Client: The target is a glycosyltransferase 2-like domain-containing protein from Methylobacterium tardum.

Target sequence: MNTSGQTICLSMIVKNEAHCIRRCLDSVRPIIDHWVIVDTGSTDGTQDVIRSAMADLPGRLVERPWVDFAHNRSEALALARPHGTYSLIIDADDELVIPPGFTIPKLDIPSYSFTISDRHTEYARIQLVSNALSWC

Starting minibinder: SELLPLTIRPNNPKKIAAHLAKTGMSKEQQLAHLERKEAERAAAGKLSDEDRRVFDGTMEVVRNA

This is the structural model for those sequences.
């Protein structure tokens, strides 16, 4: 929760990411207040890693069949919407880097972008979307 | 949208190579770009073992594209 009383819910879809998902979850934990993770058919222990890593935060692991990216992403966002002012979108094989001393500012527009730094290029992508406004 | 001072670091070579392919660079230009950026990180003292593993994997994906 930031100083304006706003909350962030993690919204993630995942399949077979047991080897990397704890790193991702640990990296976002300082800025999220709730989590919704949709597993689309993991068979490698991903669900157990999620339950362990997120045990002390309010949240929900949901099992859904894979249909396609747009469907499953939209479903995960819809499931997260009631659980925060904003939803954070991040993939299980990514890692969030938070600068020392950073705190979430007042959020008041439909979406915010983060820098994607893949070691070779840097670009912006929408990663935080308002649950009270349309996603544009 | 507005940019927050937060960074996402992708660690999947296939995703990284796929984004690089969208830049319009040739294969040779992509390989040269990757090597130049790796050298810059090394010179800055920012090169971990994982960074090297991701670099090696990304180079392999681009070479085989």
């Amino acid at each position: 929760m930031n100083t304006s009383g706003q909350t962030i819910c993690l919204s993630m879809i995942v399949k077979n990411e047991a080897h990397c998902i704890r790193r991702c979850l640990d990296s976002v934990r300082p800025i999220i207040d709730h989590w919704v993770i949709v597993d689309t058919g993991s068979t490698d222990g991903t669900q157990d890693v999620i339950r362990s890593a997120m045990a002390d935060l309010p949240g929900r692991l949901v099992e859904r069949p894979w249909v396609d990216f747009a469907h499953n992403r939209s479903e995960a966002l819809a499931l997260a919407r009631p659980h925060g002012t904003y939803s954070l979108i991040i993939d299980a094989d990514d890692e969030l880097v938070i600068p020392p001393g950073f705190t979430i500012p007042k959020l008041d527009i439909p979406s915010y972008s983060f820098t994607i730094s893949d070691r070779h290029t840097e670009y912006a992508r929408i990663q935080l979307v308002s649950n009270a406004l349309s996603w544009c | 949208s507005e940019l927050l001072p937060l960074t996402i670091r992708p660690n999947n070579p296939k995703k990284i190579a796929a984004h690089l392919a969208k830049t319009g660079m040739s294969k040779e230009q992509q390989l040269a770009h990757l090597e130049r950026k790796e050298a810059e990180r090394a010179a800055a003292g920012k090169l971990s073992d994982e960074d090297r593993r991701v670099f090696d994997g990304t180079m392999e994906v681009v070479r085989n594209a």

Consultant: All structures and outcomes here are computed predictions, untested by experiment.

Client: What about R9V with P10N, in the binder's strand? Arg9 forms a salt bridge with target Glu95, and Pro10 rests against target Ile116 and Asp118.

Consultant: Predicted binding is about the same, so the starting design remains the current lead. Asn10 adds a backbone hydrogen bond to target Ser117, perhaps offsetting the lost salt bridge.

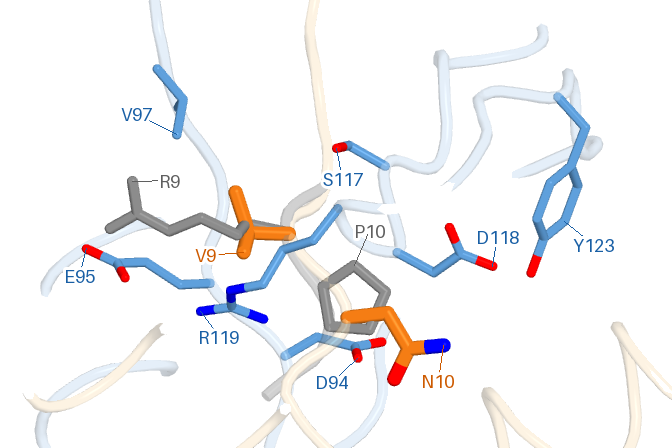
R9V and P10N near target Glu95, Ser117 and Arg119, with old side chains gray, new ones orange and target residues blue. Throughout, dashed lines are the polar contacts of just the one model drawn; the discussion ignores those that don't recur across predictions.

Client: And N11H? This loop asparagine touches target Arg23 and hydrogen-bonds to target Arg119 and the Asp93 backbone.

Consultant: This variant is predicted to bind better and becomes the current lead. His11 keeps those contacts and adds a hydrogen bond to target Glu95, the likely source of the gain.

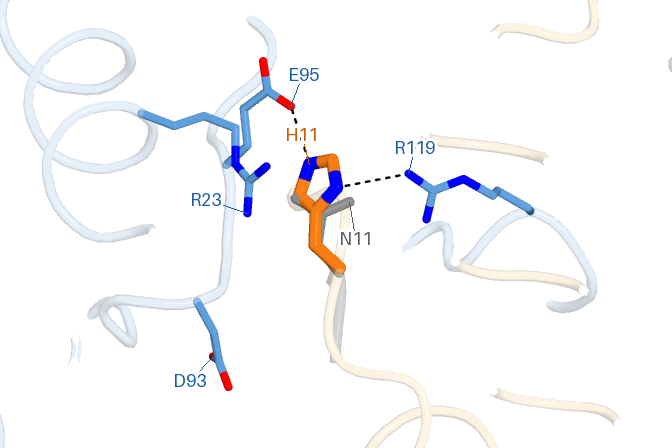
N11H with target Arg23, Asp93, Glu95 and Arg119.

Client: How about L4W with L20T? Leu4, in the opening loop, contacts target Pro105, Tyr112 and Phe114; Leu20, in the first helix, grazes target Thr121.

Consultant: The modelled interaction gets weaker. Trp4 reaches more hydrophobic residues, including target Phe102 and Leu128, while Thr20 makes no lasting contact. Either tryptophan's bulk or the loss of Leu20 could be responsible.

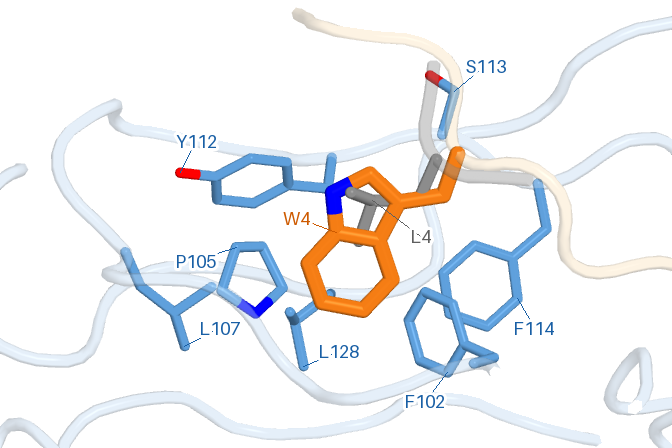
L4W among target Phe102, Pro105, Tyr112 and Phe114.

Client: What of R9L with E38M? Arg9 now lies against target Val97 and Arg119; Glu38, in the second helix, has no stable target contact.

Consultant: The pair is computed to be favorable, and both changes carry forward. Leu9 keeps the packing without putting a positive charge beside target Arg119, and binder Phe55 now meets target Arg119 and His120. Reduced repulsion is plausible, though Met38 could help without touching the target.

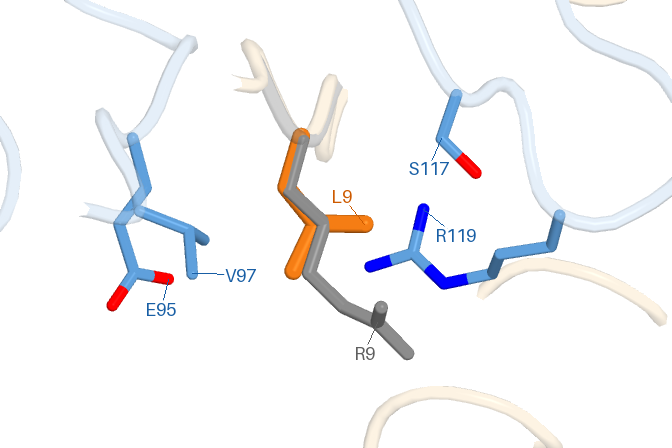
R9L beside target Glu95, Val97 and Arg119.

Client: And E2P with P10N? Glu2, in the opening loop, touches target Ile109 and Tyr112; Pro10 touches target Ile116 and Asp118.

Consultant: The modelled interaction is essentially unchanged. Pro2 preserves the loop's contacts. Asn10 hydrogen-bonds to target Ser117 and Asp118, but binder Leu9 leaves target Arg119, possibly cancelling any benefit.

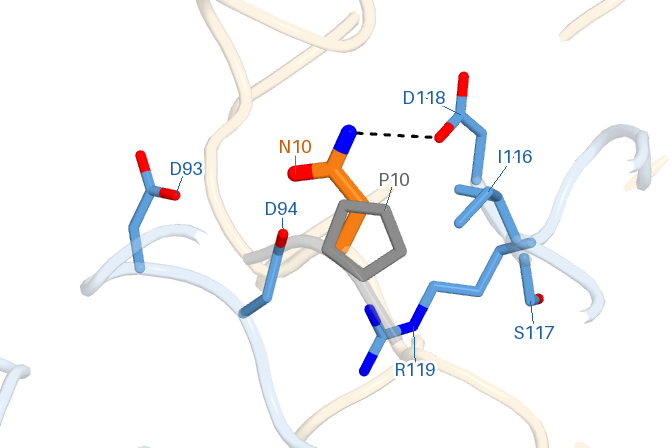
P10N near target Ile116, Ser117 and Asp118.

Client: What about L9V with H11R? Leu9 leans on target Val97 and Arg119, and His11 hydrogen-bonds to target Glu95 and Arg119.

Consultant: Predicted binding stays level. Val9 loses that packing, while Arg11 forms a salt bridge with target Glu95 but approaches the target's positive Arg23 and Arg119. These effects may balance.

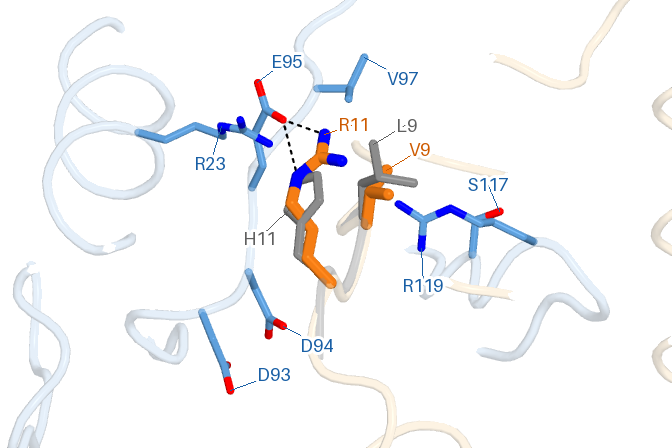
L9V and H11R with target Arg23, Glu95, Val97 and Arg119.

Client: And E2Y with I8V? Glu2 contacts target Ile109 and Tyr112; the strand's Ile8 nestles among target Ile90, Phe114 and Ile116.

Consultant: These changes are computed to be neutral. Both new residues keep the same partners, suggesting that a smaller branched hydrophobic side chain suffices at position 8.

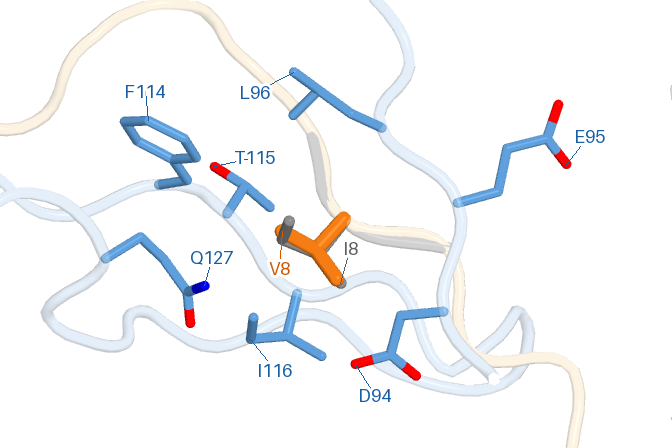
I8V beside target Phe114, Ile116 and Gln127.

Client: How about E2P with H19R? Glu2 has those same neighbors, and His19, in the first helix, touches target Tyr123.

Consultant: There is no clear predicted difference, so the current lead stands. Both positions keep their packing, which may matter more than Arg19's nearness to the target's positive Arg125.

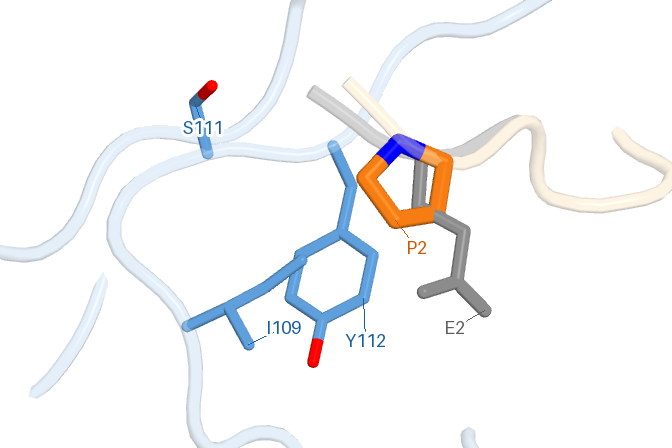
E2P with target Ile109, Ser111 and Tyr112.

Client: What of P10N with P13L? Pro10 still sits against target Ile116 and Asp118; Pro13, in the first helix, has no regular target partner.

Consultant: The modelled interaction gets stronger, making this the current lead. Unlike proline, Asn10 has a backbone NH for strand pairing, and it bonds to target Ser117 and Asp118. Yet earlier variants containing P10N were neutral, so Leu13 may contribute, perhaps through the helix's shape, despite making no lasting target contact.

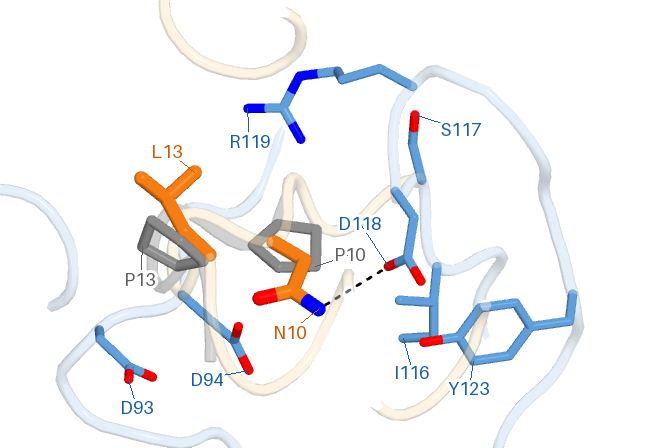
P10N and P13L, with target Ser117, Asp118 and Arg119.

Client: And H11Y? His11 now touches target Arg23 and hydrogen-bonds to target Glu95.

Consultant: It is predicted to bind about equally well, and His11 stays. Tyr11 keeps both interactions, so either polar ring seems to suit this site.

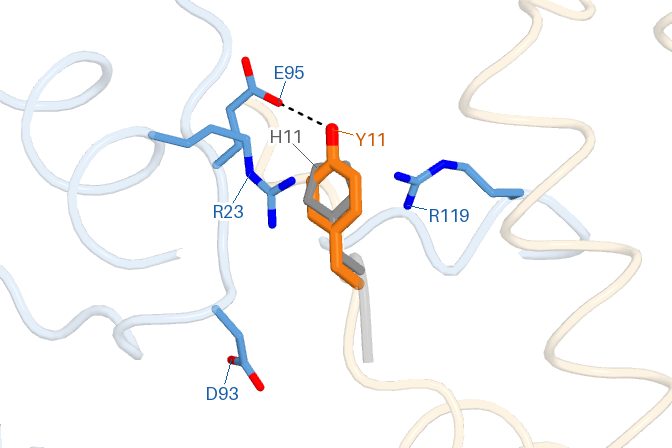
H11Y near target Arg23 and Glu95.

Client: What about N10P with H11Q? Asn10 bonds to target Ser117, Asp118 and Arg119, and His11 to target Glu95.

Consultant: This variant is predicted to bind far worse. It cannot be placed reliably on the target, so its contacts are unknown. Proline would remove a backbone hydrogen-bond donor, but the two changes cannot be separated.

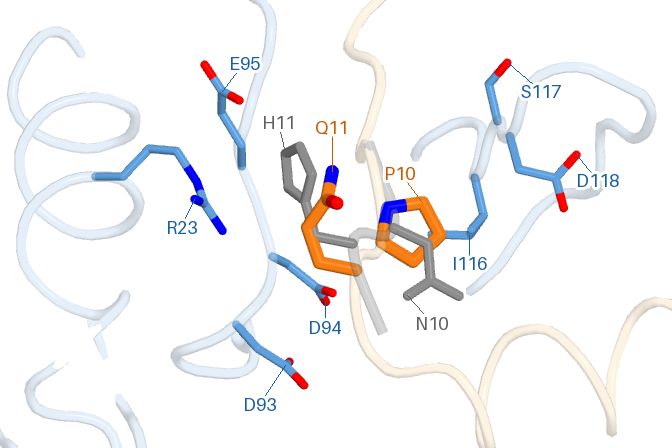
N10P and H11Q, with target Glu95, Ser117 and Asp118.

Client: And L20Q alone? Leu20 now rests against target His120.

Consultant: That is computed to be strongly unfavorable. Gln20 only brushes target His120, and binder His33 loses its hold on that residue too. Leucine probably helps form a snug site around the ring.

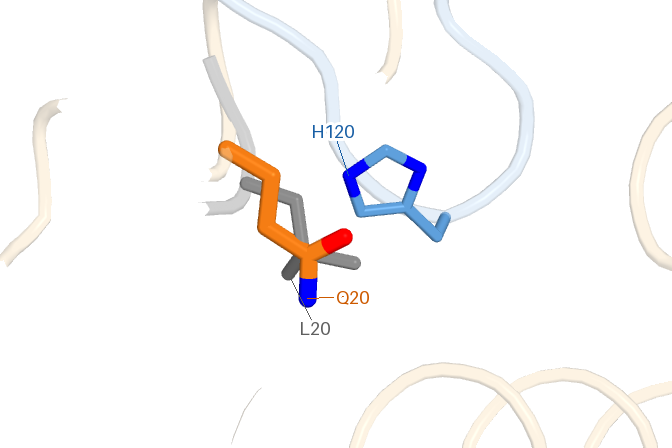
L20Q beside target His120.

Client: How about L9F with R41E? Leu9 contacts target Glu95, Val97 and Arg119; Arg41, in the second helix, hydrogen-bonds to the target's Arg119 backbone.

Consultant: The modelled interaction gets much weaker. Phe9 still meets target Val97 and Arg119, but Glu41 loses contact. The missing bond is a plausible cause, although phenylalanine's bulk may also matter.

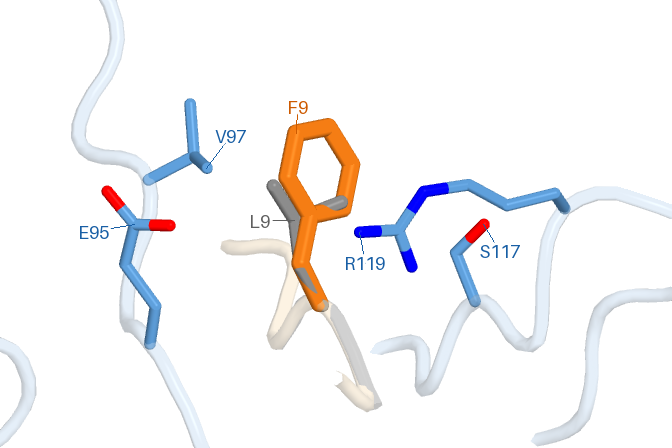
L9F among target Glu95, Val97, Ser117 and Arg119.

Client: And L9K with L20T? Leu9 has those same partners, and Leu20 touches target His120.

Consultant: Much worse binding is predicted. Lys9 brings positive charge near target Arg119. Thr20 hydrogen-bonds to target His120, but binder Asn10, His33 and Arg41 each lose a hydrogen bond. Repulsion and poorer packing may both contribute.

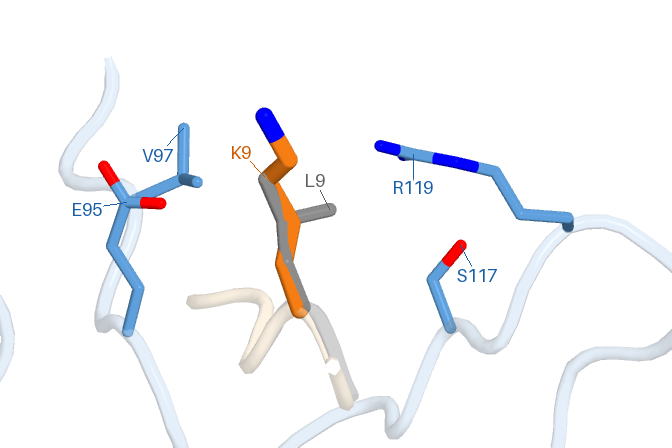
L9K near target Glu95, Val97 and Arg119.

Client: What about L20F, replacing that same leucine against target His120?

Consultant: It is predicted to bind far worse. Phe20 still touches His120, while binder Leu9 loses packing against target Glu95 and Arg119. The contacts don't fully explain so large a drop; leucine's shape may matter as well as its hydrophobicity.

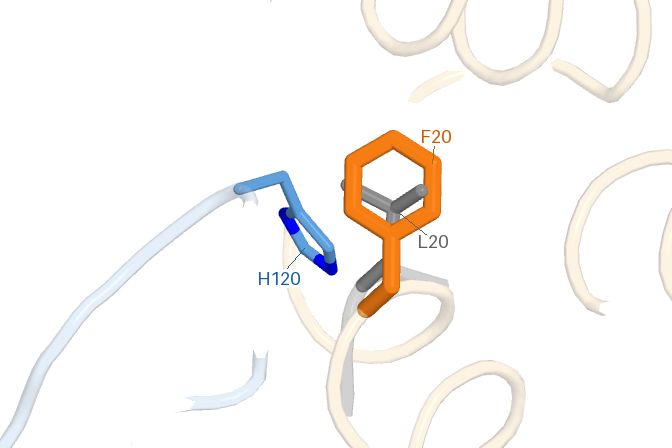
L20F beside target His120.

Client: And N10Q? Asn10 bonds to target Asp118 and, through its backbone, to target Ser117 and Arg119.

Consultant: The change is computed to be unfavorable. Gln10 keeps the backbone bonds but hydrogen-bonds to target Tyr123 instead of Asp118. The shorter amide probably fits better.

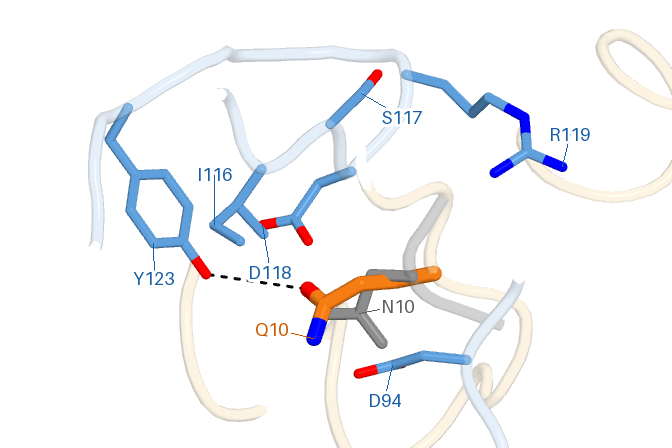
N10Q with target Ser117, Asp118 and Tyr123.

Client: What of E2K with L34F? Glu2 touches target Tyr112, and Leu34, in the second helix, touches target His120.

Consultant: The modelled interaction weakens. Both contacts survive, and Lys2 adds target Ile109, so the contacts offer no clear explanation.

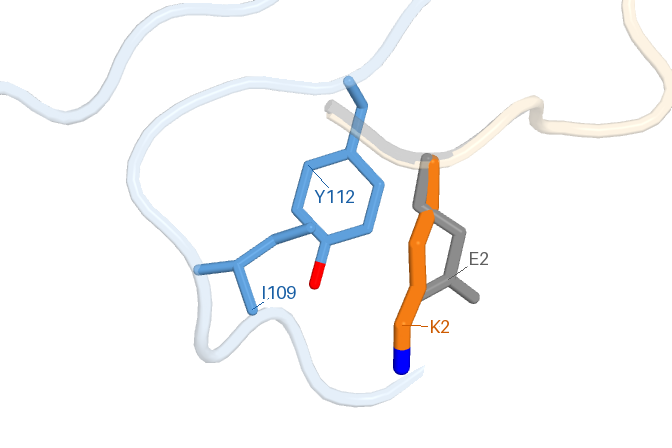
E2K near target Ile109 and Tyr112.

Client: And I8N with L9R? Ile8's neighbors include target Ile90, Phe114 and Ile116; Leu9's are target Glu95, Val97 and Arg119.

Consultant: Together they are computed to be unfavorable. Asn8 loses contact with target Asp94, Phe114 and Gln127. Arg9 gains a salt bridge to target Glu95, but lost packing and repulsion from target Arg119 may outweigh it.

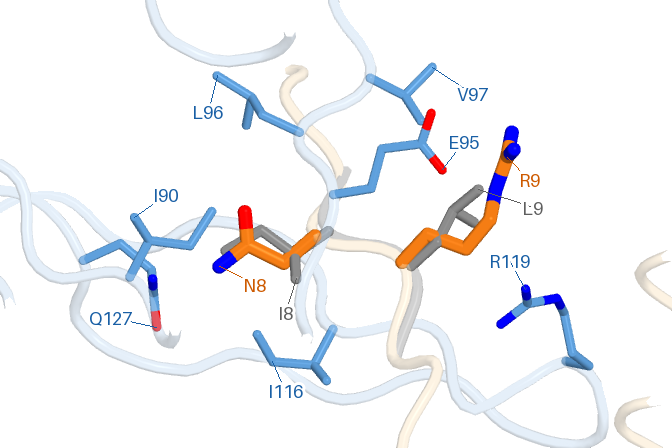
I8N and L9R among target Ile90, Glu95, Ile116 and Arg119.

Client: How about K15F with L34V? Lys15, in the first helix, forms salt bridges with target Asp91 and Asp93; Leu34 contacts target His120.

Consultant: The modelled interaction becomes far weaker. Neither new residue holds a target contact, and binder His33 and Arg41 lose hydrogen bonds. Removing the charge pairing and shortening the leucine could both be costly.

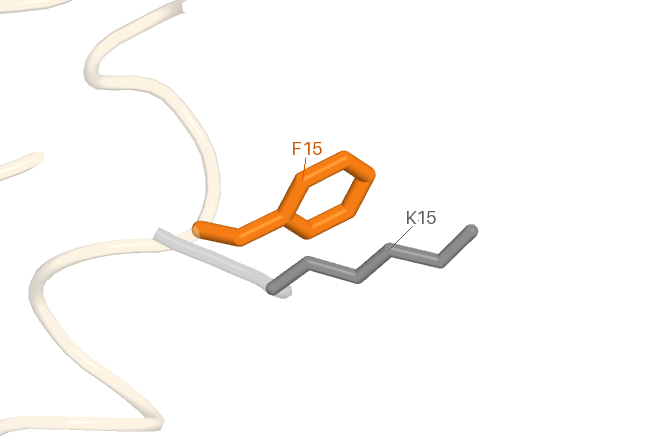
K15F, with the old binder laid onto the new pose and no target residue close enough to draw.

Client: Which design comes out best, and what does this target want?

Consultant: The best carries R9L, P10N, N11H, P13L and E38M. It is predicted to bind far better than the start, with a confidently modelled interface.

Final sequence: SELLPLTILNHNLKKIAAHLAKTGMSKEQQLAHLERKMAERAAAGKLSDEDRRVFDGTMEVVRNA

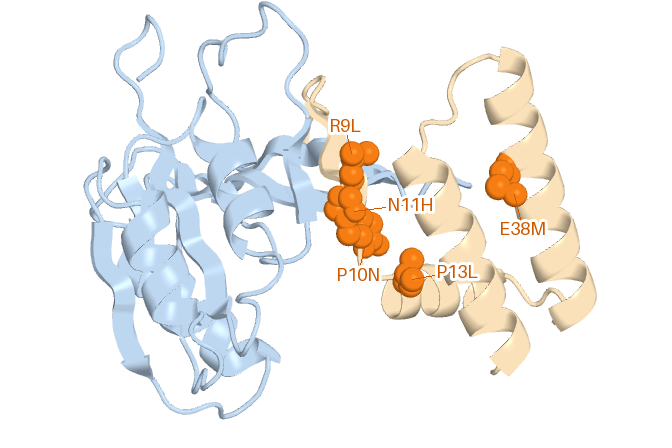
The final complex, with the target pale blue, the binder pale orange and side chains that differ from the start as orange spheres.

Consultant: The predictions favor a binder strand, positions 6 to 10, pairing with target Glu95 and Val97 on one side and Thr115 and Ser117 on the other. Binder Leu4, Leu6 and Ile8 cover the hydrophobic surface around target Phe114. The preferred pattern continues with an aliphatic residue at 9, asparagine at 10, a polar ring at 11 reaching target Glu95, and lysine at 15 facing the target's aspartates. Position 2 appears more permissive.

On the helices, the predictions favor binder Leu20, His33, Leu34 and Phe55 around target His120, with binder Arg41 and Asp51 holding target Arg119. They argue most directly against glutamine or phenylalanine at 20 and glutamine at 10. From paired changes, and so less certainly, they also discourage a polar residue at 8, positive charge at 9, and replacing binder Lys15, Leu34 or Arg41.